Researcher: The target is a CobW C-terminal domain-containing protein from Mycobacteriales, possibly a single domain of it: MTFTAERPFHPERLEAALAQLQRLLRSKGFFWLASRPDLAAIWSQAGPNLTFEAGAYWSALDMPPGQELVFIGIKLDRPHVRDLLNSALLTDVELDAGPQAWLRYPDPFPHWGAAHEHA

The starting binder is a nanobody, numbered sequentially along its chain: EVQLVESGGGLVQPGGSLRLSCTTSTSISSFASVGWYRQAPGKQRELVASITRLGLRFYADSMKGRFTISRDNARNTVFLEMNNLTTEDTAVYYCNAWRGDYSRLGEDYWGQGTQVTVSS

Structure prediction before any mutation:
């Protein structure tokens, strides 16, 4: 299953969505996180273990910011996974509020090394 | 006045196990995440494991399958179970707690660290 979108994820709602996605065999790709809006984030998951890492800046990529995630699982409930991930995307109101508002969203995900200390 | 106190470090032989504990002076559920980072001599501090308020667990790739993070909200304590230790796991292990506000970088809290030494 592939998930694509052209909106960032709300970090707190993404946490809630991921907490409900417990039986995935593997997932991977890149994603756009509203609380870290300048970097293409790298998503890697194998079984119960998640890794989020910083990738390149969106400005250095020949593509618009967005989501491209691949989910692989036995008996994967594709409509349910899609609904959870869609619920984590910014609404029209949140998108219009812009990056300065997004930086205030609670973000529970790990630090990306030294880059976090100098944002 | 947030204080983080690590314990459980020490000397262990290769293949051995340790359990690290970190106790917070405030409610552990007030943080967006708590976790463990480590720093070996001459290296940068690196993520070991993190657990979010909703229980989502993150690990660095090199720790997968050997280390387990958990927490006990009633005791304000986060744990790191470390198994199958090798000499490459020798480092100071730091507890970290973070409220999740990127607009105010540096608003996380660190313990003093506990030494883990893996040698025969």
């Amino acid at each position: 299953m592939t998930f694509t979108a052209e909106r960032p994820f709300h970090p707190e709602r993404l946490e809630a969505a991921l907490a409900q996605l417990q039986r995935l065999l593997r997932s991977k790709g890149f994603f756009w996180l509203a609380s870290r809006p300048d970097l293409a984030a790298i998503w890697s998951q194998a079984g119960p273990n998640l890794t989020f890492e910083a990738g390149a800046y969106w400005s250095a990529l020949d593509m618009p910011p967005g989501q491209e995630l691949v989910f692989i699982g036995i008996k994967l409930d594709r409509p349910h996974v899609r609904d959870l991930l869609n619920s984590a995307l910014l609404t029209d109101v949140e998108l219009d509020a812009g990056p300065q508002a997004w930086l205030r969203y609670p973000d529970p995900f790990p630090h990306w090394g030294a880059a976090h200390e100098h944002a | 006045e947030v204080q983080l106190v690590e314990s459980g470090g020490g000397l262990v032989q290769p293949g051995g196990s340790l359990r690290l504990s970190c106790t917070t002076s405030t409610s552990i559920s007030s943080f967006a995440s708590v976790g463990w980072y480590r720093q070996a001599p001459g290296k940068q501090r690196e993520l070991v494991a993190s657990i979010t308020r909703l229980g989502l667990r993150f690990y660095a790739d090199s720790m997968k399958g050997r280390f387990t993070i958990s927490r006990d909200n009633a005791r304000n304590t986060v744990f790191l179970e470390m198994n199958n230790l090798t000499t490459e796991d020798t480092a100071v292990y730091y507890c970290n707690a973070w409220r999740g506000d990127y607009s105010r970088l540096g608003e996380d809290y660190w313990g003093q660290g506990t030494q883990v030494t893996v040698s025969s």

Modeller: Every structure and outcome here is a computed prediction, not an experimental measurement.

Researcher: The first step pairs L56G with L105I. Is that variant going to bind the target worse?

Modeller: Yes, it is predicted to bind far worse, so the starting design remains the parent sequence. The binder's Leu56, in CDR2, rests against the target's Glu15, Leu18 and Leu50, while its Leu105, in CDR3, meets target His118. The variant cannot be placed reliably on the target. Glycine probably empties a hydrophobic contact, but this step cannot separate the two swaps.

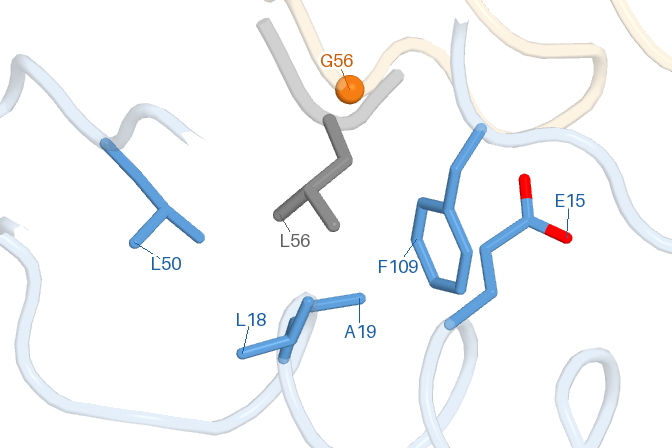
L56G is shown with target Glu15, Leu18 and Leu50, with the old side chain gray, the new one orange and target residues blue. Throughout, dashed lines are the polar contacts of just the one model drawn; a bond that most other predictions lack is treated as absent in the text.

Researcher: Would T52I leave the binder binding any differently from the parent sequence?

Modeller: Yes, far more weakly in the prediction, and the swap is dropped. The binder's Thr52, in CDR2, hydrogen-bonds to target Glu15 and nestles against target Pro108. Isoleucine replaces the hydroxyl with a larger hydrocarbon group, and no dependable binding arrangement emerges. It may both remove the bond and crowd the site.

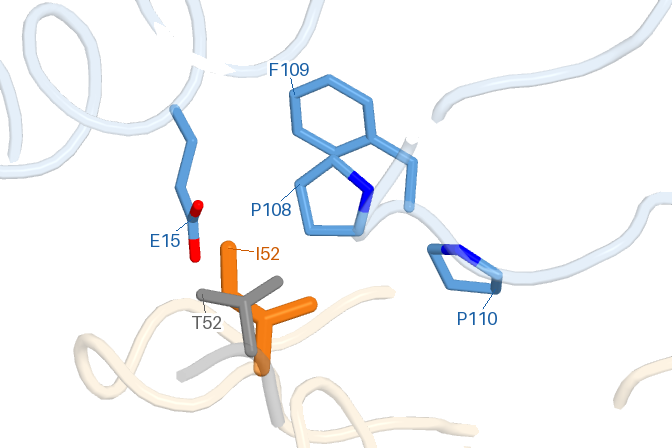
T52I is shown with target Glu15, Pro108, Phe109 and Pro110.

Researcher: Does D108L undermine what the parent sequence already does well?

Modeller: No, predicted binding keeps pace, though the swap is not kept. The binder's Asp108, in CDR3, hydrogen-bonds to target His111, and leucine leans on that ring instead. Binder Tyr102 gains contact with the same histidine, while binder Tyr37 loses its close fit against it. These exchanges seem to balance.

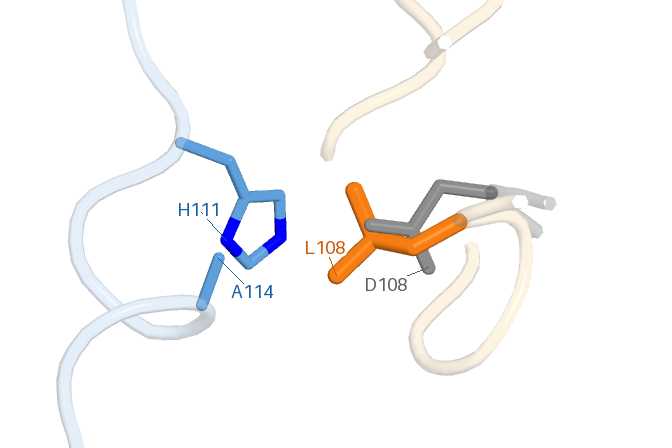
D108L is shown with target His111 and Ala114.

Researcher: Is the L56K variant a poorer binder than the parent sequence?

Modeller: Yes, it is modelled as far poorer, so leucine stays. Where the binder's Leu56 lies against target Glu15, Leu18 and Leu50, lysine yields no trustworthy placement. It could in principle pair with the glutamate, but burying a charge beside the leucines probably costs more. Together with the glycine variant, this suggests the position needs hydrophobic bulk.

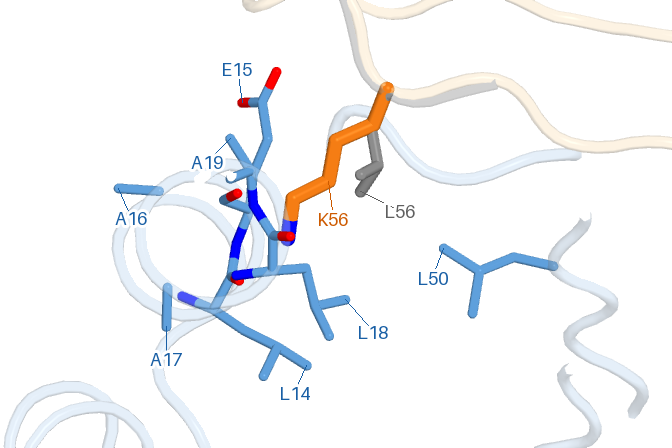
L56K, laid onto the earlier design's pose, is shown with target Glu15, Leu18 and Leu50.

Researcher: Is Y59Q better, worse or the same for binding?

Modeller: Better, by prediction, and it becomes the parent sequence. The binder's Tyr59, in CDR2, touches target Asn49 and uses its backbone to hydrogen-bond with target Thr51 and the backbone of target Leu50. Glutamine keeps all of this, as backbone bonds along a strand need no aromatic ring. The unchanged contacts do not explain the gain.

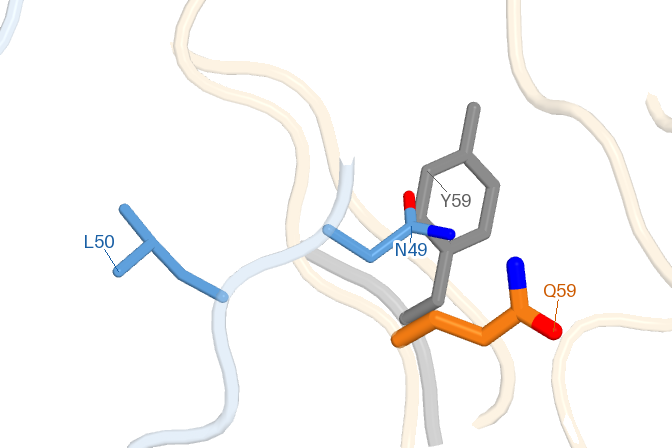
Y59Q is shown with target Asn49 and Leu50.

Researcher: Does L54W make this a better binder?

Modeller: No, it is predicted to be a worse one, and is set aside. The binder's Leu54, in CDR2, lies along a target helix at Glu15, Ala16 and Ala19. Tryptophan keeps the backbone hydrogen bond and contact with the glutamate but loses the alanines. Its broad, rigid ring may fit less closely over their small side chains.

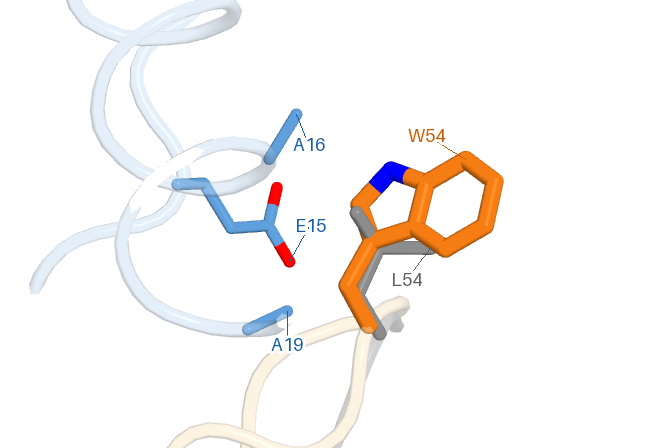
L54W is shown with target Glu15, Ala16 and Ala19.

Researcher: Is a variant with both L54M and G100M going to bind worse?

Modeller: Yes, computed binding is worse, and neither swap is kept. Methionine at binder position 54 preserves leucine's helix contacts. In CDR3, binder Gly100 shares a backbone hydrogen bond with target Asp107, which methionine trades for contact with target Pro106, Asp107 and Pro108. The binder shifts, and its Ser33 loses a hydrogen bond to the backbone of target Pro108. Replacing glycine may obstruct a close backbone approach, though neither swap is tested alone.

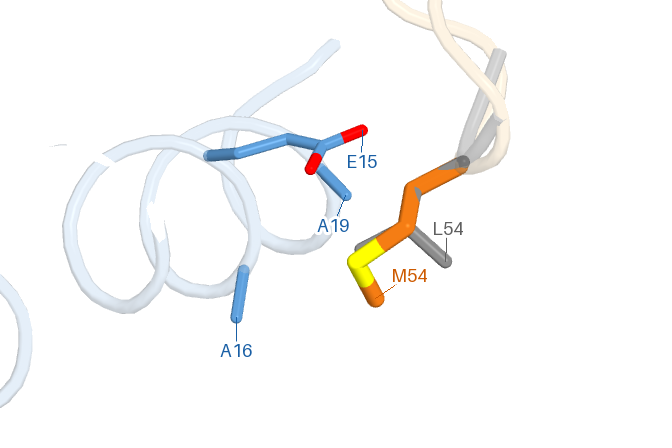
L54M is shown with target Glu15, Ala16 and Ala19.

Researcher: Would T52A change how strongly the binder holds the target?

Modeller: Yes, it is expected to hold more weakly, so threonine stays. Alanine loses the side-chain hydrogen bond to target Glu15 and only grazes that residue and target Pro108. Binder Ser33 also loses its bond to that proline's backbone. The binder's Arg53 gains a backbone bond to target Glu15, and its Leu56 and Trp98 reach target Gln22 and Asp107 respectively, apparently without compensating. With isoleucine also faring badly, threonine's hydroxyl and compact shape probably both matter.

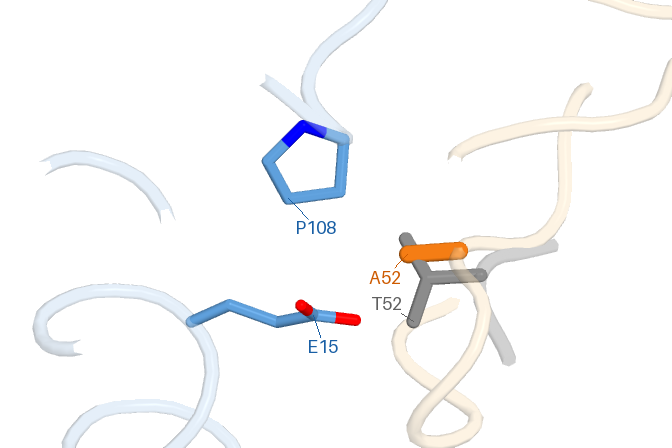
T52A is shown with target Glu15 and Pro108.

Researcher: Does R53E undermine the parent sequence's binding?

Modeller: Yes, severely in the prediction, and it is discarded. The binder's Arg53, in CDR2, only brushes target Glu15. With glutamate, the binder sits differently and the new side chain makes faint contact with target Asp38. A negative charge near target Glu15 may repel the loop from its original seat.

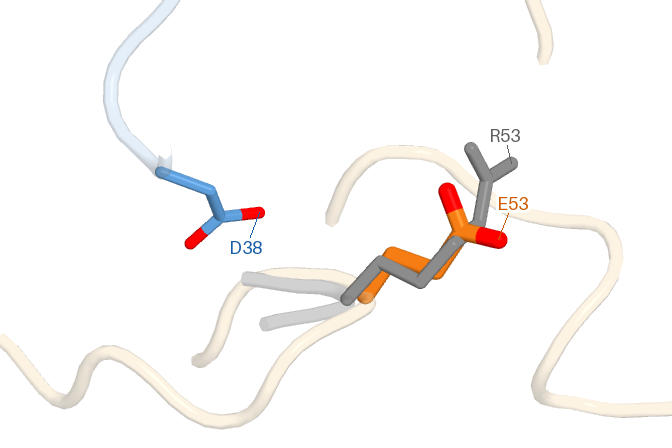
R53E is shown with target Asp38, with the old binder laid onto the new pose.

Researcher: Is the F58Y variant a poorer binder?

Modeller: Yes, far poorer as modelled, so phenylalanine stays. The binder's Phe58, in CDR2, sits among the target's Leu50, Phe52, Phe109 and Pro110. Tyrosine adds only a hydroxyl, yet no convincing complex results. This hydrophobic pocket probably offers that group neither room nor a hydrogen-bond partner.

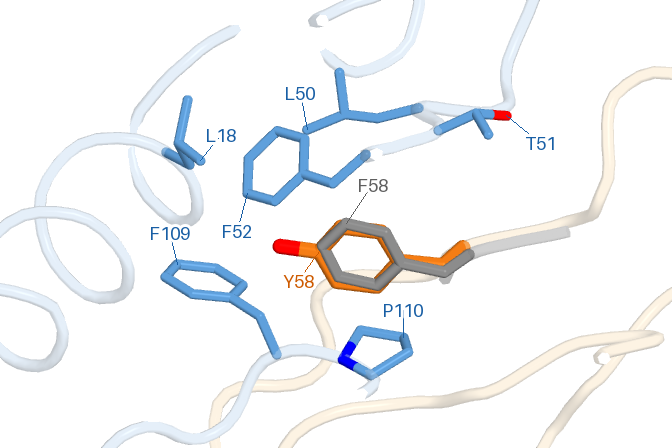
F58Y is shown with target Leu50, Phe52, Phe109 and Pro110.

Researcher: Is L105P better, worse or the same as the parent sequence?

Modeller: About the same in predicted binding, and it is not adopted. In the current parent, binder Leu105 only skims target His111, His118 and Ala119, and proline makes no lasting contact. Elsewhere, binder Ser33 settles against target Pro108, and the backbone of binder Arg53 bonds to target Glu15. The leucine seems to contribute little.

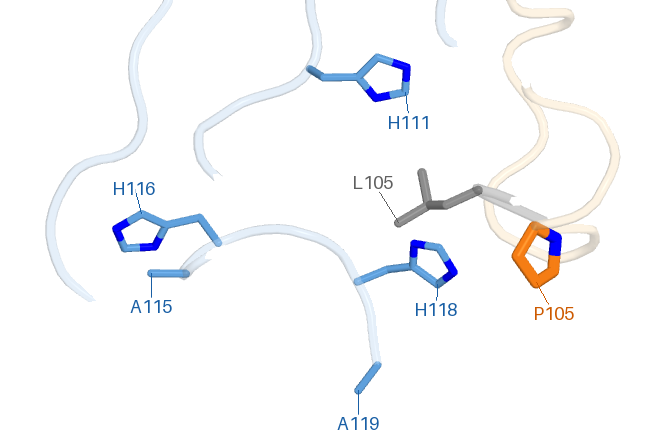
L105P is shown with target His111, His118 and Ala119.

Researcher: Does D101P make this a better binder?

Modeller: Yes, it is predicted to, and it joins Y59Q in the parent sequence. The binder's Asp101, in CDR3, scarcely reaches target Leu103, whereas proline rests against target Arg104. The binder's Leu56 and Trp110 gain contact with target Gln22 and His111 respectively, although its Ser33 loses the bond to target Pro108. Proline restricts the backbone, so it may steady the loop in a suitable shape as well as adding contact.

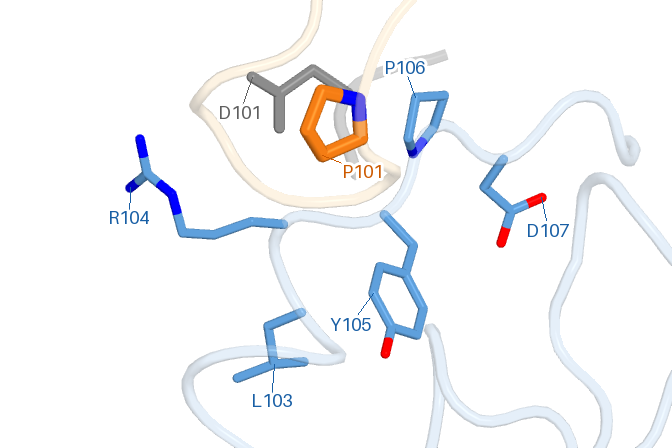
D101P is shown with target Leu103, Arg104 and Asp107.

Researcher: Is the S103H variant going to bind worse?

Modeller: No, about equally by prediction, and the parent sequence stands. The binder's Ser103, in CDR3, lightly touches target Leu103 and His118. Histidine makes fuller contact with the latter, but this seems to be a peripheral spot where extra contact earns little.

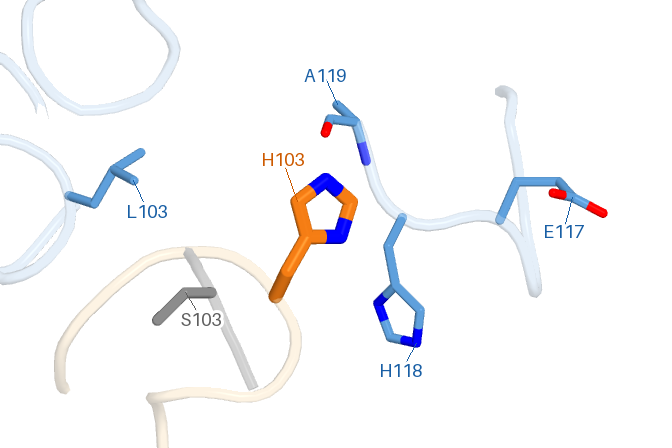
S103H is shown with target Leu103, Glu117 and His118.

Researcher: Would D108A leave the binder binding any differently?

Modeller: No, computed binding is essentially unchanged, and aspartate is retained. Alanine gives up the hydrogen bond to target His111 and finds no steady partner, while the binder's Tyr37 and Trp110 stop pressing against that histidine. As with leucine here, the result suggests the aspartate's bond is dispensable.

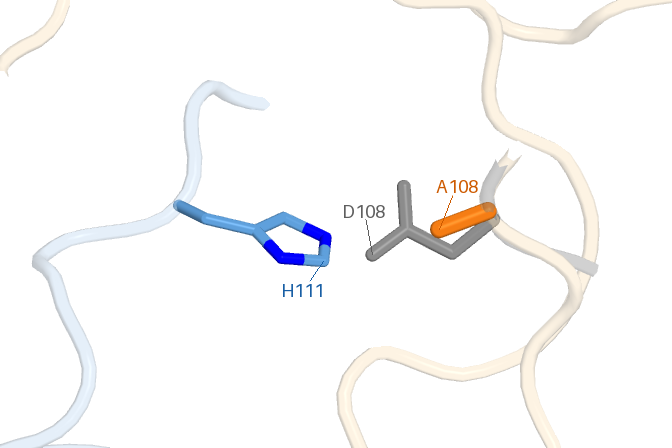
D108A is shown with target His111.

Researcher: Does R53Q undermine what the parent sequence does well?

Modeller: No, it keeps pace in the prediction, without replacing the parent. Glutamine, like arginine, makes only glancing contact with target Glu15. The positive charge therefore looks unnecessary, which points to the added negative charge as the likely problem with R53E.

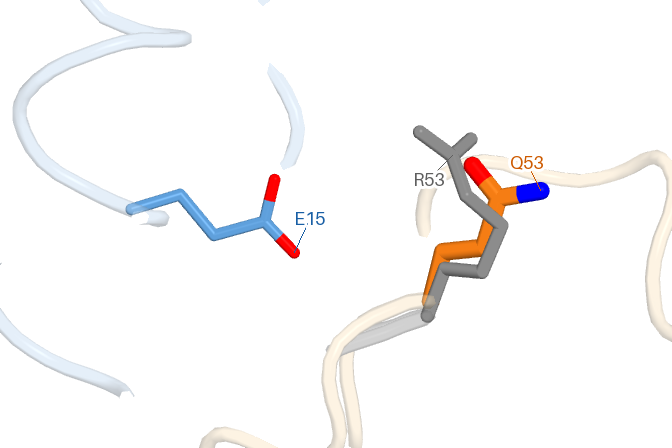
R53Q is shown with target Glu15.

Researcher: Is the S103Q variant a poorer binder than the parent sequence?

Modeller: No, it is modelled as equivalent, and serine stays. Glutamine exchanges faint contacts with target Leu103 and His118 for a hydrogen bond to target Glu117. Competition from water may cancel that bond's value, which fits the indifference to histidine at this position.

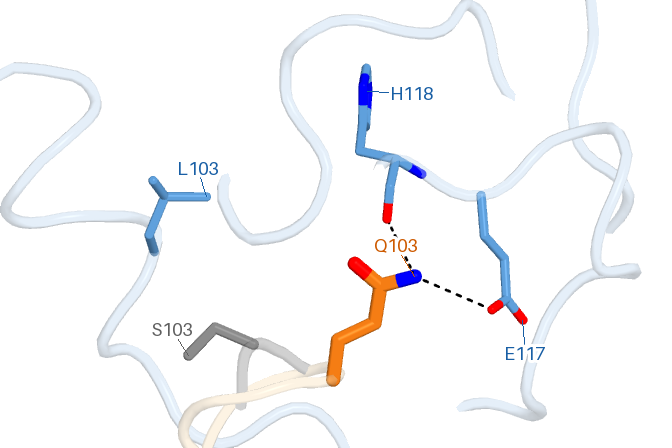
S103Q is shown with target Leu103, Glu117 and His118.

Researcher: Is Y102H better, worse or the same for binding?

Modeller: Predicted binding is about the same, so tyrosine remains. The binder's Tyr102, in CDR3, lies against target Arg36 and Asp107, and histidine keeps those while adding target His111. Binder Ser33 regains its bond to target Pro108, but binder Leu56 loses contact with target Gln22 and Leu50. Either ring seems to suit this polar patch.

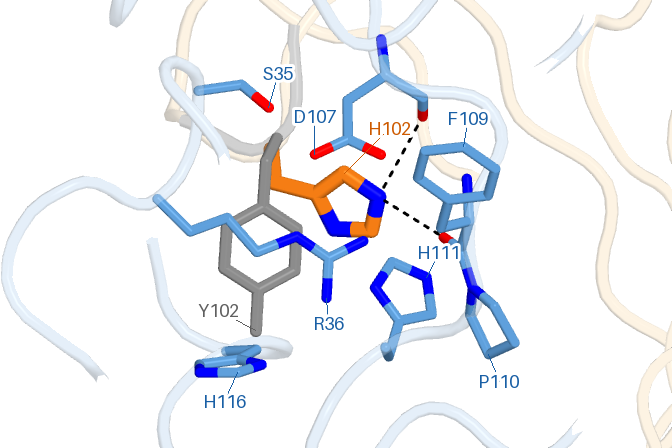
Y102H is shown with target Arg36, Asp107 and His111.

Researcher: Do N96L and L105R together make this a better binder?

Modeller: Yes, they are predicted to, and both CDR3 swaps are carried forward. Binder position 96 only grazes target His111, before and after. Binder Leu105 now rests on target Arg104, whereas the arginine replacing it just brushes target His111.

Elsewhere, binder Trp98 gains contact with target Phe109 and a hydrogen bond to its backbone, and binder Ser33 recovers its bond to target Pro108. The binder's Tyr37 and Thr52 lose their close fit against target His111 and Pro108 respectively, and its Asp61 loses a hydrogen bond to target Thr51. The benefit may come indirectly from a resettled loop, and neither swap can be credited alone.

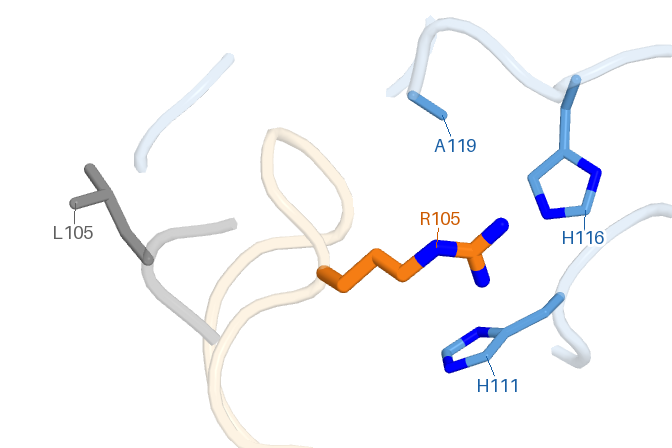
L105R is shown with target His111, His116 and Ala119, with the old binder laid onto the new pose.

Researcher: Which design is best overall?

Modeller: The one carrying Y59Q, N96L, D101P and L105R. It is predicted to bind far better than the start, with a confidently modelled interface. Its sequence is: EVQLVESGGGLVQPGGSLRLSCTTSTSISSFASVGWYRQAPGKQRELVASITRLGLRFQADSMKGRFTISRDNARNTVFLEMNNLTTEDTAVYYCLAWRGPYSRRGEDYWGQGTQVTVSS

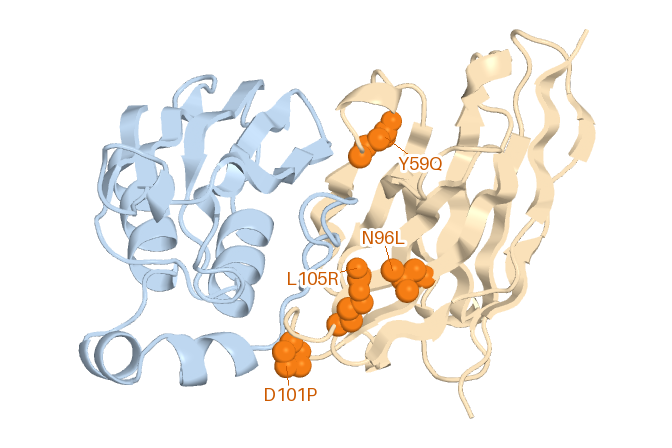
The whole final complex is shown with the target pale blue, the binder pale orange and the side chains that differ from the start as orange spheres.

Researcher: What does this target want from a binder?

Modeller: The predictions favor a closely fitted CDR2. The binder's Phe58 occupies the pocket formed by target Leu50, Phe52, Phe109 and Pro110, its Leu54 and Leu56 supply aliphatic bulk along the helix, and its Thr52 offers a compact hydroxyl to target Glu15. Backbone at binder positions 57 and 59 pairs with the target strand at Leu50, with glutamine preferred to tyrosine at 59.

Along the target loop from Asp107 to His111, the modelled interface features hydrogen bonds to the backbone from the binder's Ser33, Tyr37, Trp98 and Gly100. In the binder's CDR3, the predictions favor proline at 101 and Leu96 together with Arg105, accept tyrosine or histidine at 102, and are indifferent to the swaps tried at 103 and 108.

They argue against giving the binder tyrosine at 58, lysine or probably glycine at 56, isoleucine or alanine at 52, tryptophan at 54, a negative charge at 53 and, less certainly, a bulky side chain at 100.